Substitutions at a nanobody interface with a bacterial metallopeptidase family protein

The starting design is a nanobody (VHH) that sits against its target, a bacterial metallopeptidase family protein, using all three CDR loops and part of its framework. All structures and outcomes described here are computed predictions, not experimental measurements.

Target sequence: MAATDFDQLVKRALKRIPAEFREIMQRENIAVVVLDWPDPQLVEEVLGDKTDLLYGLFTGIPLPDRQTQDMELPNIIHLFRGPLEQDFPAPGELEREVAITLFHEIGHFMGMDEETLEKRGYG

Starting design: EVQLVESGGGLVQPGRSLTLSCAASGFPISVGAMGWYRQAPGKQRELVAAIFDETTMYADSVKGRFTISRDNAKNSIYLQMNSLRPEDTALYYCAARLVGKSTQYWGQGTQVTVSS

This is the structural model for those sequences.
Amino acid sequence: MAATDFDQLVKRALKRIPAEFREIMQRENIAVVVLDWPDPQLVEEVLGDKTDLLYGLFTGIPLPDRQTQDMELPNIIHLFRGPLEQDFPAPGELEREVAITLFHEIGHFMGMDEETLEKRGYG
Amino acid sequence: EVQLVESGGGLVQPGRSLTLSCAASGFPISVGAMGWYRQAPGKQRELVAAIFDETTMYADSVKGRFTISRDNAKNSIYLQMNSLRPEDTALYYCAARLVGKSTQYWGQGTQVTVSS
Repeated sequence: MAATDFDQLVKRALKRIPAEFREIMQRENIAVVVLDWPDPQLVEEVLGDKTDLLYGLFTGIPLPDRQTQDMELPNIIHLFRGPLEQDFPAPGELEREVAITLFHEIGHFMGMDEETLEKRGYG
Repeated sequence: EVQLVESGGGLVQPGRSLTLSCAASGFPISVGAMGWYRQAPGKQRELVAAIFDETTMYADSVKGRFTISRDNAKNSIYLQMNSLRPEDTALYYCAARLVGKSTQYWGQGTQVTVSS
């Protein structure tokens, strides 16, 4: 999929997110950045296996860990287009998985653990 | 090992321009967020400018005067500082946050002094 088509798919996926979460992203200035593939060393660190597929990752300081209102480098949700397209080649399936990935990473920003995210159907 | 090395600081007169450089090694700068912080004597360190993906951000105090840029081939970022003022006097630091991390890497800083 061309990069501009994927960017538009991400915009549609963002509309699937409850308004309260989109408001959090706006309030906290959380950017979404698309990368092609994660560094294999990062995949091993996060998932325990360099060959696993990592779809997204939060970069920055989660809300519960913020100590001040100091201006810092931005909070970013990184999406990895390569892994996502490889596991979800059908466009409707891809859009749905991008939305799940975004929900999951917003949950991490909010300080939710994996068990809580799975119970809420975000992960 | 991640390293950030700043250069280009110096003593300049008000109204003049200066370009800071930050050479990064140990990681590709294209995949994270990078920026310039400054710390004036007796003040807290503050973010001046940031660059990530195709987006740039600036503190209000420097907007319109400073420009951050990136050269992926040289693995470097730059800060073009125009119309310098005495209040821009500070130690300027390059900083980087790698994908998936909350901590930041810092350079040693380069001094900019704006004085008559």

Numbering is sequential along each chain and follows no antibody scheme. Binder Ala33, Tyr37, Leu47, Met57, Arg97 and Gln104 gather around the target loop from Met71 to Pro74. In CDR2, Phe52 rests against target Ala31, Val33, Pro74 and Ile76. In CDR3, Val99 meets target Leu42 and His78, while Lys101 forms a salt bridge with target Glu45.

1. S102T in CDR3 makes predicted binding weaker. Serine and threonine both lie against target Ile61. Elsewhere, the backbone of binder Val31 gains a hydrogen bond to target His78, and binder Phe52 leaves target Val33. These changes do not clearly explain the loss, and the starting design remains the running best.

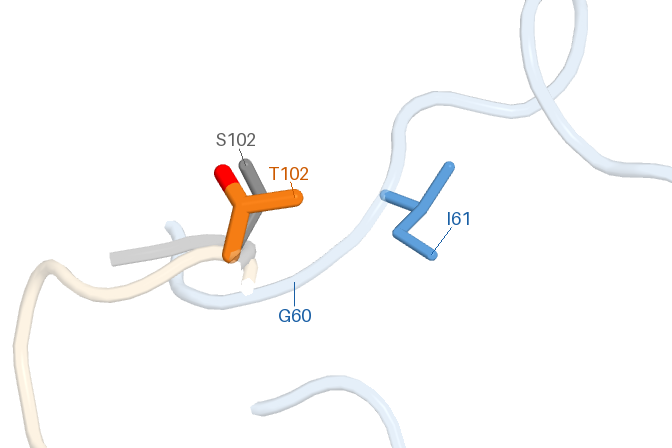
S102T beside target Gly60 and Ile61, with the old side chain in gray, the new one in orange and target residues in blue. Dashes in these pictures mark polar contacts in a single prediction; a bond that most other predictions lack is treated as absent in the text.

2. With F52Y in CDR2 and A96P, K101V and S102Y in CDR3, the design ranks far lower. It has no reliably placed complex, so its contacts cannot be read. Valine cannot keep the salt bridge to target Glu45, and proline may distort the base of CDR3, but neither effect is isolated.

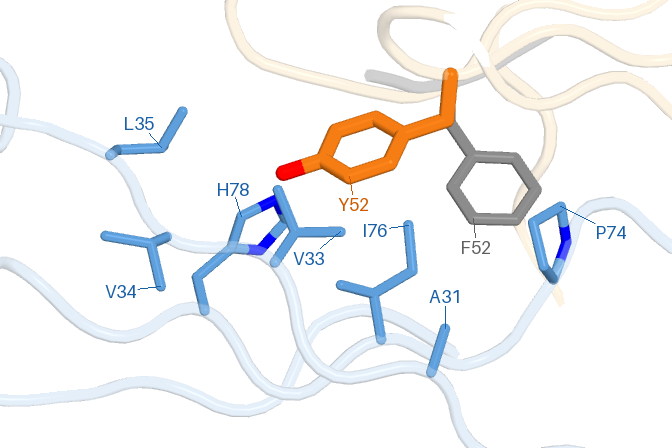
F52Y laid onto the earlier design's pose, near target Ala31, Val33, Pro74 and Ile76.

3. S30I and A33M, both in CDR1, give a predicted gain. Binder Ser30 has no stable partner, whereas Ile30 lies against target Asp39, Gln41 and Leu42. Met33 keeps alanine's contact with target Pro74 and also reaches Leu73 and Ile76. The pose shifts, bringing binder Val31 to target Glu45 and binder Arg45 to target Met71. The larger nonpolar side chains probably bury more surface, though their shares cannot be separated. Both are carried forward.

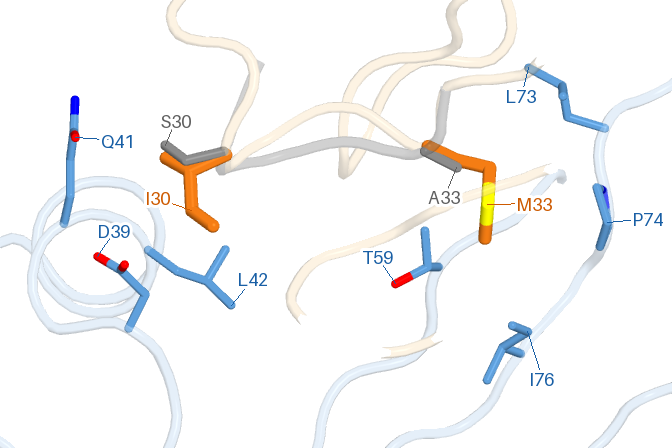
A33M and S30I, with the old binder laid onto the new pose, near target Asp39, Gln41, Leu42, Leu73, Pro74 and Ile76.

4. M33A in CDR1 with M57L in CDR2 makes the modelled interaction much weaker. Alanine gives up target Pro74 and Ile76 and only grazes Leu73, while binder Leu57 keeps target Pro74 but misses Ile76. The reach of one or both methionines appears to matter on this hydrophobic patch, and both are retained.

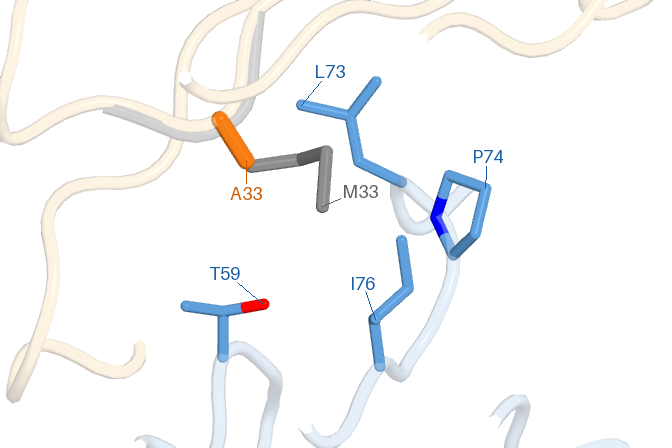
M33A beside target Thr59, Leu73, Pro74 and Ile76.

5. V99L in CDR3 is computed to be favorable and joins the running best. Both side chains contact target Leu57, and framework Asn72 gains a hydrogen bond to target Gln41. Leucine's extra carbon may fill the nonpolar space more closely, although the unchanged partner offers little direct evidence.

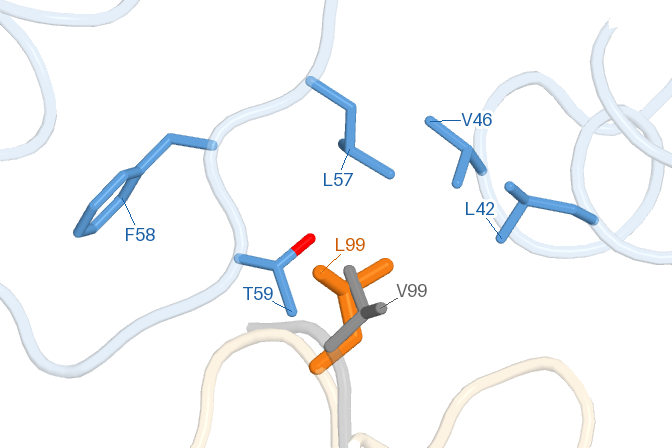
V99L among target Leu42, Val46, Leu57 and Thr59.

6. F52S in CDR2 brings a large predicted loss. In the running best, the phenyl ring now sits among target Leu42, Leu57, Thr59 and His78, where serine offers only a hydrogen bond to His78. Binder Ile30 and Val31 also lose their hold on the target helix at Gln41, Leu42 and Glu45. New CDR3 contacts do not compensate, which suggests that the ring both fills a pocket and helps position CDR1.

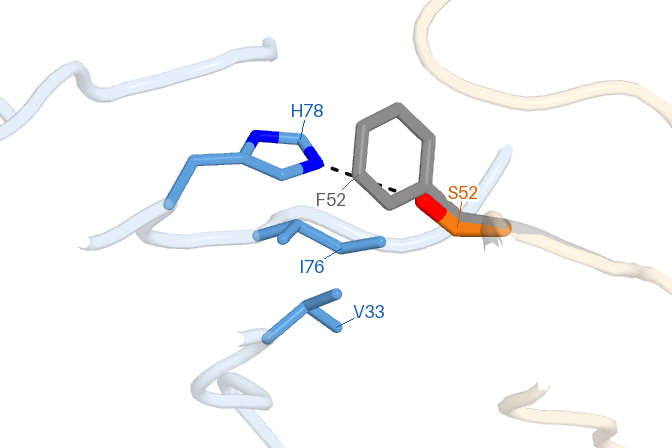
F52S, with the old binder laid onto the new pose, near target Val33, Ile76 and His78.

7. G35V, D53F, R97K and Q104R, spread across the three CDRs, leave predicted binding much weaker. Binder Phe53 adds contact with target Pro38 but lacks aspartate's hydrogen bond to the Asp39 backbone. Lys97 bonds to the backbone of target Gly60 in place of Leu73 and Pro74. Arg104 gains a salt bridge with target Asp70 but releases Leu73, and position 35 stays marginal. Framework Tyr37 also loses its backbone bonds to target Met71 and Leu73, so a loosened grip on that loop is a plausible cause.

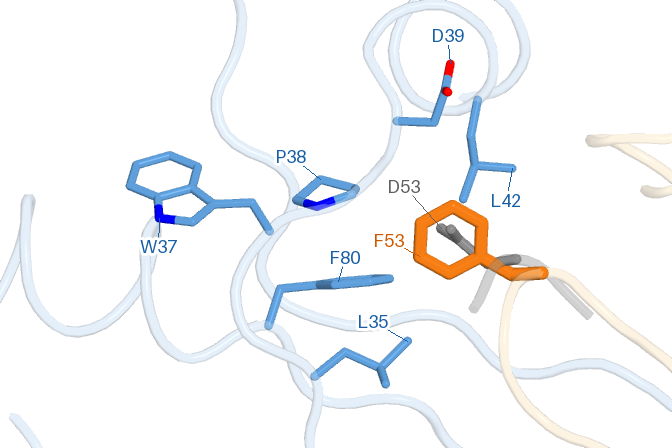
D53F beside target Leu35, Pro38, Asp39 and Leu42.

8. P28V in CDR1 and S102N in CDR3 leave the modelled interaction about the same. Position 28 stays at the rim, brushing target Gln41 instead of Glu45. Binder Asn102 sits closer than serine to target Ile61 and Asp65 and hydrogen-bonds to the latter, perhaps merely replacing a bond to water. Neither substitution is kept.

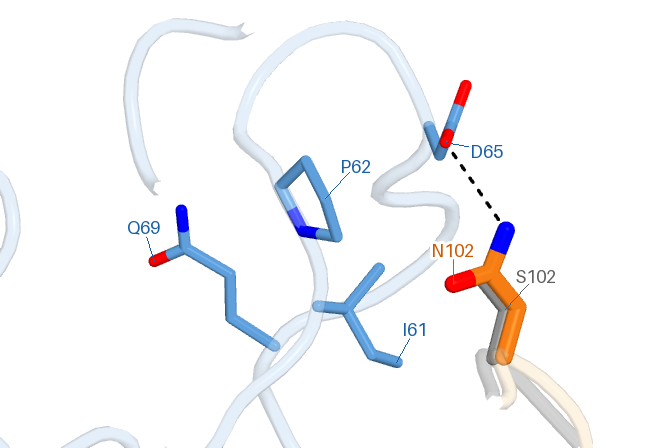
S102N near target Ile61, Pro62, Asp65 and Gln69.

9. L99A and S102F, both in CDR3, are computed to be strongly unfavorable. Alanine loses leucine's contact with target Leu57 and only skims Leu42. Binder Phe102 gains packing against target Pro62 and Asp65, but binder Ile30 leaves target Leu42 and binder Asp53 loses its bond to the target Asp39 backbone. A gap at position 99 may outweigh the added surface at the edge.

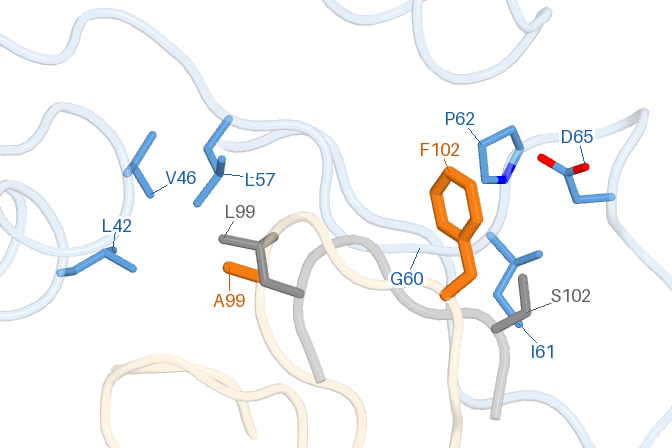
S102F and L99A with target Leu42, Leu57, Ile61, Pro62 and Asp65.

10. A design carrying F52V in CDR2 and S102T in CDR3 ranks far lower. Valine retains target His78 but loses Leu42, Leu57 and Thr59, while threonine scarcely reaches target Ile61. Binder Asp53 again loses its backbone hydrogen bond to the target. The resemblance to F52S points to an underfilled pocket, though S102T may contribute.

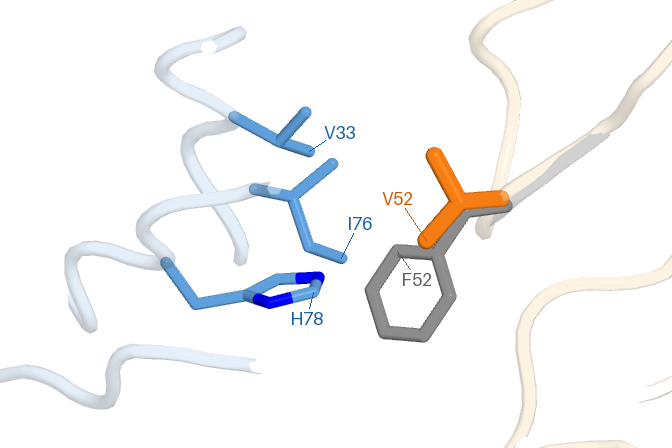
F52V, with the old binder laid onto the new pose, near target Val33, Ile76 and His78.

11. With F52Y alone, the modelled interaction gets much weaker. The pose shifts, and tyrosine lies on target Val33 and Ile76 instead of among Leu42, Leu57, Thr59 and His78. Binder Ile30 loses target Gln41 and Leu42. Since tyrosine adds only a hydroxyl, the pocket probably lacks either room or a polar partner for it. Phenylalanine stays in the running best.

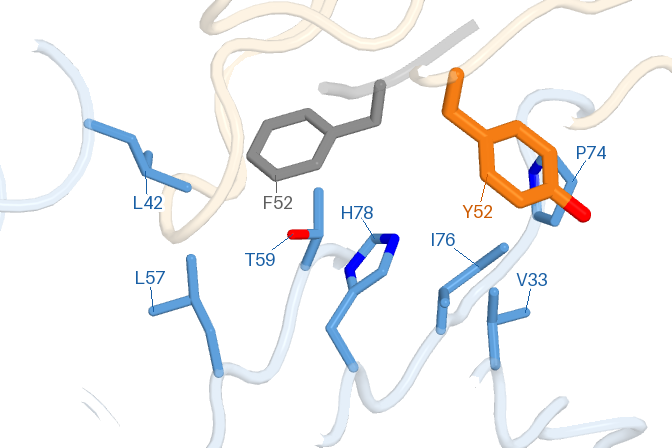
F52Y among target Val33, Leu42, Leu57, Thr59, Ile76 and His78.

12. V31I, G32A and M34A in CDR1, together with S102T in CDR3, make predicted binding stronger. Binder Ile31 contacts target Glu45 as valine does, and positions 32 and 34 still make little or no contact. Binder Thr102 settles against target Ile61, and binder Asp53 gains target Pro38 and Leu42. A subtle reshaping of CDR1 may improve the fit, but no substitution can be credited separately, and S102T alone is a predicted loss in the starting design. All four enter the running best.

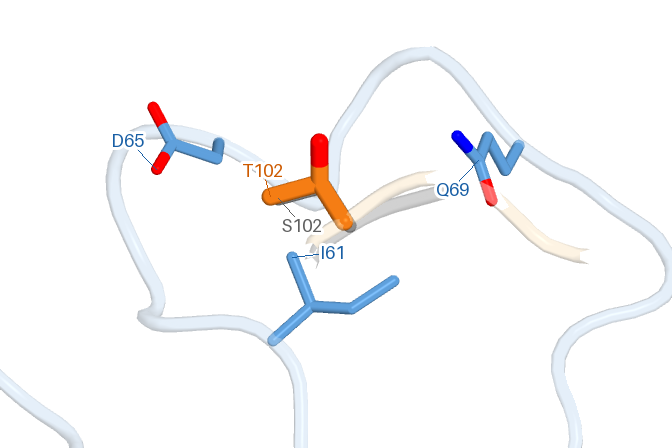
S102T beside target Ile61, Asp65 and Gln69.

13. P28S, I31L and G35P in CDR1, with A95S in CDR3, produce a large predicted loss. Beforehand, binder Pro28 and Ile31 rest on target Glu45, and positions 35 and 95 lie at the fringe of target Leu73. The variant yields no dependable pose to compare. Proline in place of glycine may strain the nanobody fold, but this is conjecture.

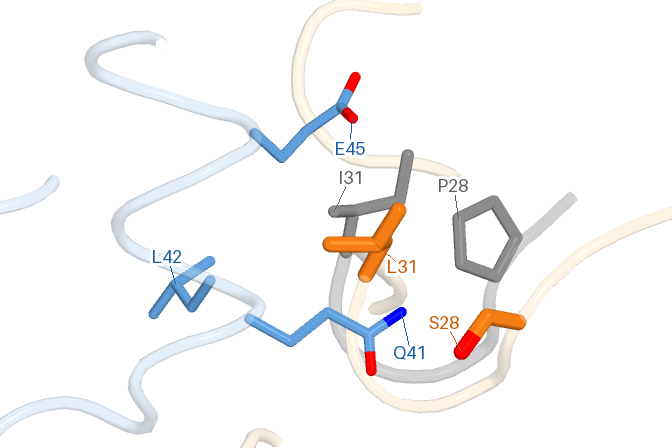
I31L and P28S near target Gln41, Leu42 and Glu45.

14. The combination of M33I, D53Y, L99V and K101E ranks far lower. Binder Ile33 falls short of target Ile76, and binder Val99 keeps target Leu57 but loses Thr59. Tyr53 adds a hydrogen bond to the backbone of target Trp37 while giving up Leu42, and position 101 remains peripheral. Like-charge crowding near target Asp39 disappears, but so does its salt bridge with framework Arg70. Lost packing may outweigh the polar gains.

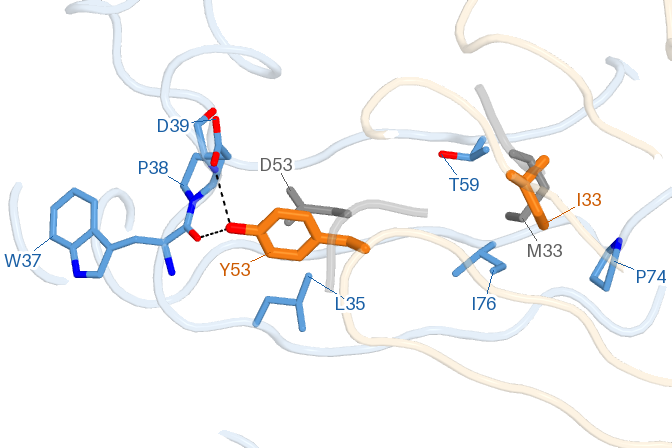
D53Y and M33I with target Leu35, Trp37, Asp39, Thr59, Pro74 and Ile76.

15. With I30T, I31V and A34M in CDR1 and L99V in CDR3, predicted binding is much weaker. Binder Thr30 hydrogen-bonds to target Gln41 but loses Leu42, which binder Val31 now touches. Val99 again misses target Thr59, and position 34 stays at the margin. Binder Asp53 loses target Pro38 and its bond to the Asp39 backbone. Smaller side chains at 30 and 99 are a likely, though not isolated, cause.

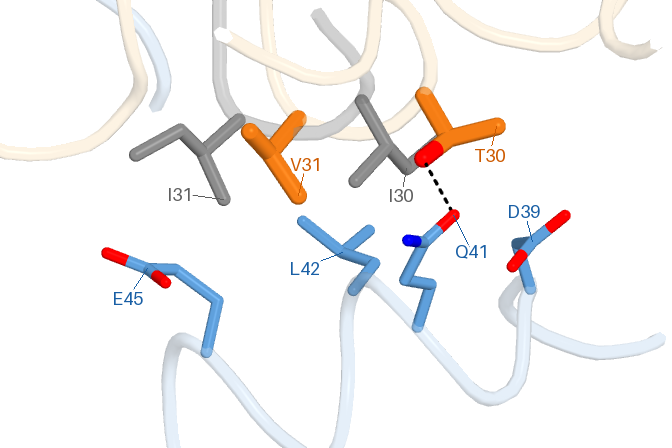
I30T and I31V beside target Asp39, Gln41, Leu42 and Glu45.

16. P28Q in CDR1 is computed to be roughly neutral and is not kept. Proline rests on target Glu45, whereas glutamine hardly meets it, and binder Glu54 no longer sits near the like-charged target Asp39. Together with the design carrying P28V, this suggests a tolerant position at the edge of the interface.

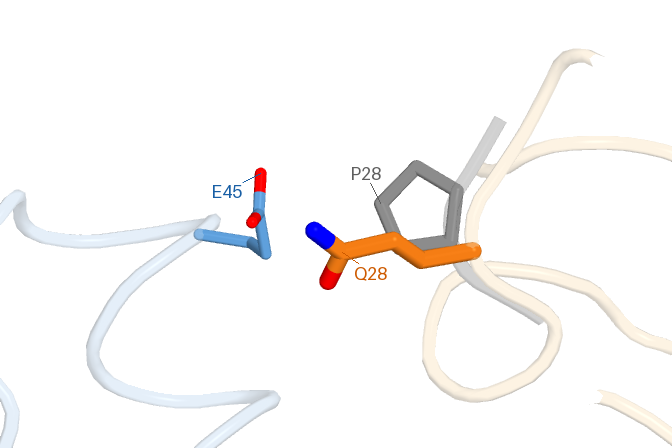
P28Q beside target Glu45.

The best design overall is design 12, which ranks far higher than the start and has a confidently predicted interface. It carries S30I, V31I, G32A, A33M, M34A, V99L and S102T.

Final design: EVQLVESGGGLVQPGRSLTLSCAASGFPIIIAMAGWYRQAPGKQRELVAAIFDETTMYADSVKGRFTISRDNAKNSIYLQMNSLRPEDTALYYCAARLLGKTTQYWGQGTQVTVSS

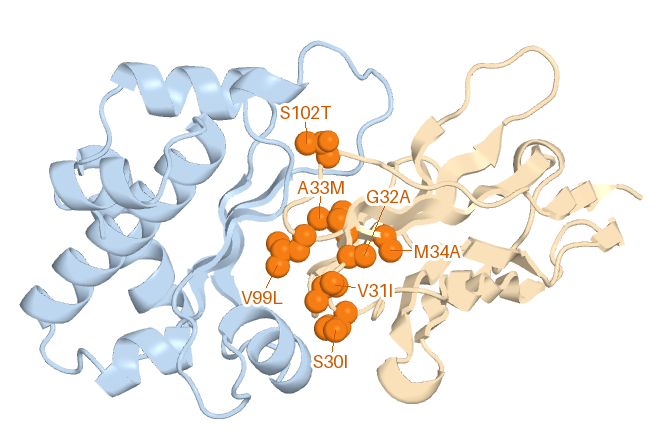
The whole final complex, with the target in pale blue, the binder in pale orange and side chains that differ from the start as orange spheres.

Against this target, the predictions favor a closely fitted hydrophobic center. Binder position 52 prefers phenylalanine, seated among target Leu42, Leu57, Thr59 and His78, and position 99 prefers leucine to valine against target Leu57 and Thr59. Single substitutions support both preferences. Combined substitutions also favor a long, flexible methionine at 33, reaching target Leu73, Pro74 and Ile76, and a nonpolar isoleucine at 30, against target Gln41 and Leu42.

Around that center, the favored design keeps a polar network. Binder Tyr37, Arg97 and Gln104 hydrogen-bond to the target backbone from Met71 to Pro74, while binder Asp53, Arg70 and Asn72 engage target Asp39. Position 28 appears tolerant, and extra contacts at 102 bring no consistent predicted benefit.

The predictions argue against shrinking binder Phe52 or adding a hydroxyl to it, and against shorter side chains at 30, 33 and 99. Less certainly, because the substitutions come in groups, they also disfavor proline at 35 or 96, aromatic residues at 53, and trading the backbone hydrogen bonds of the target loop for a peripheral salt bridge.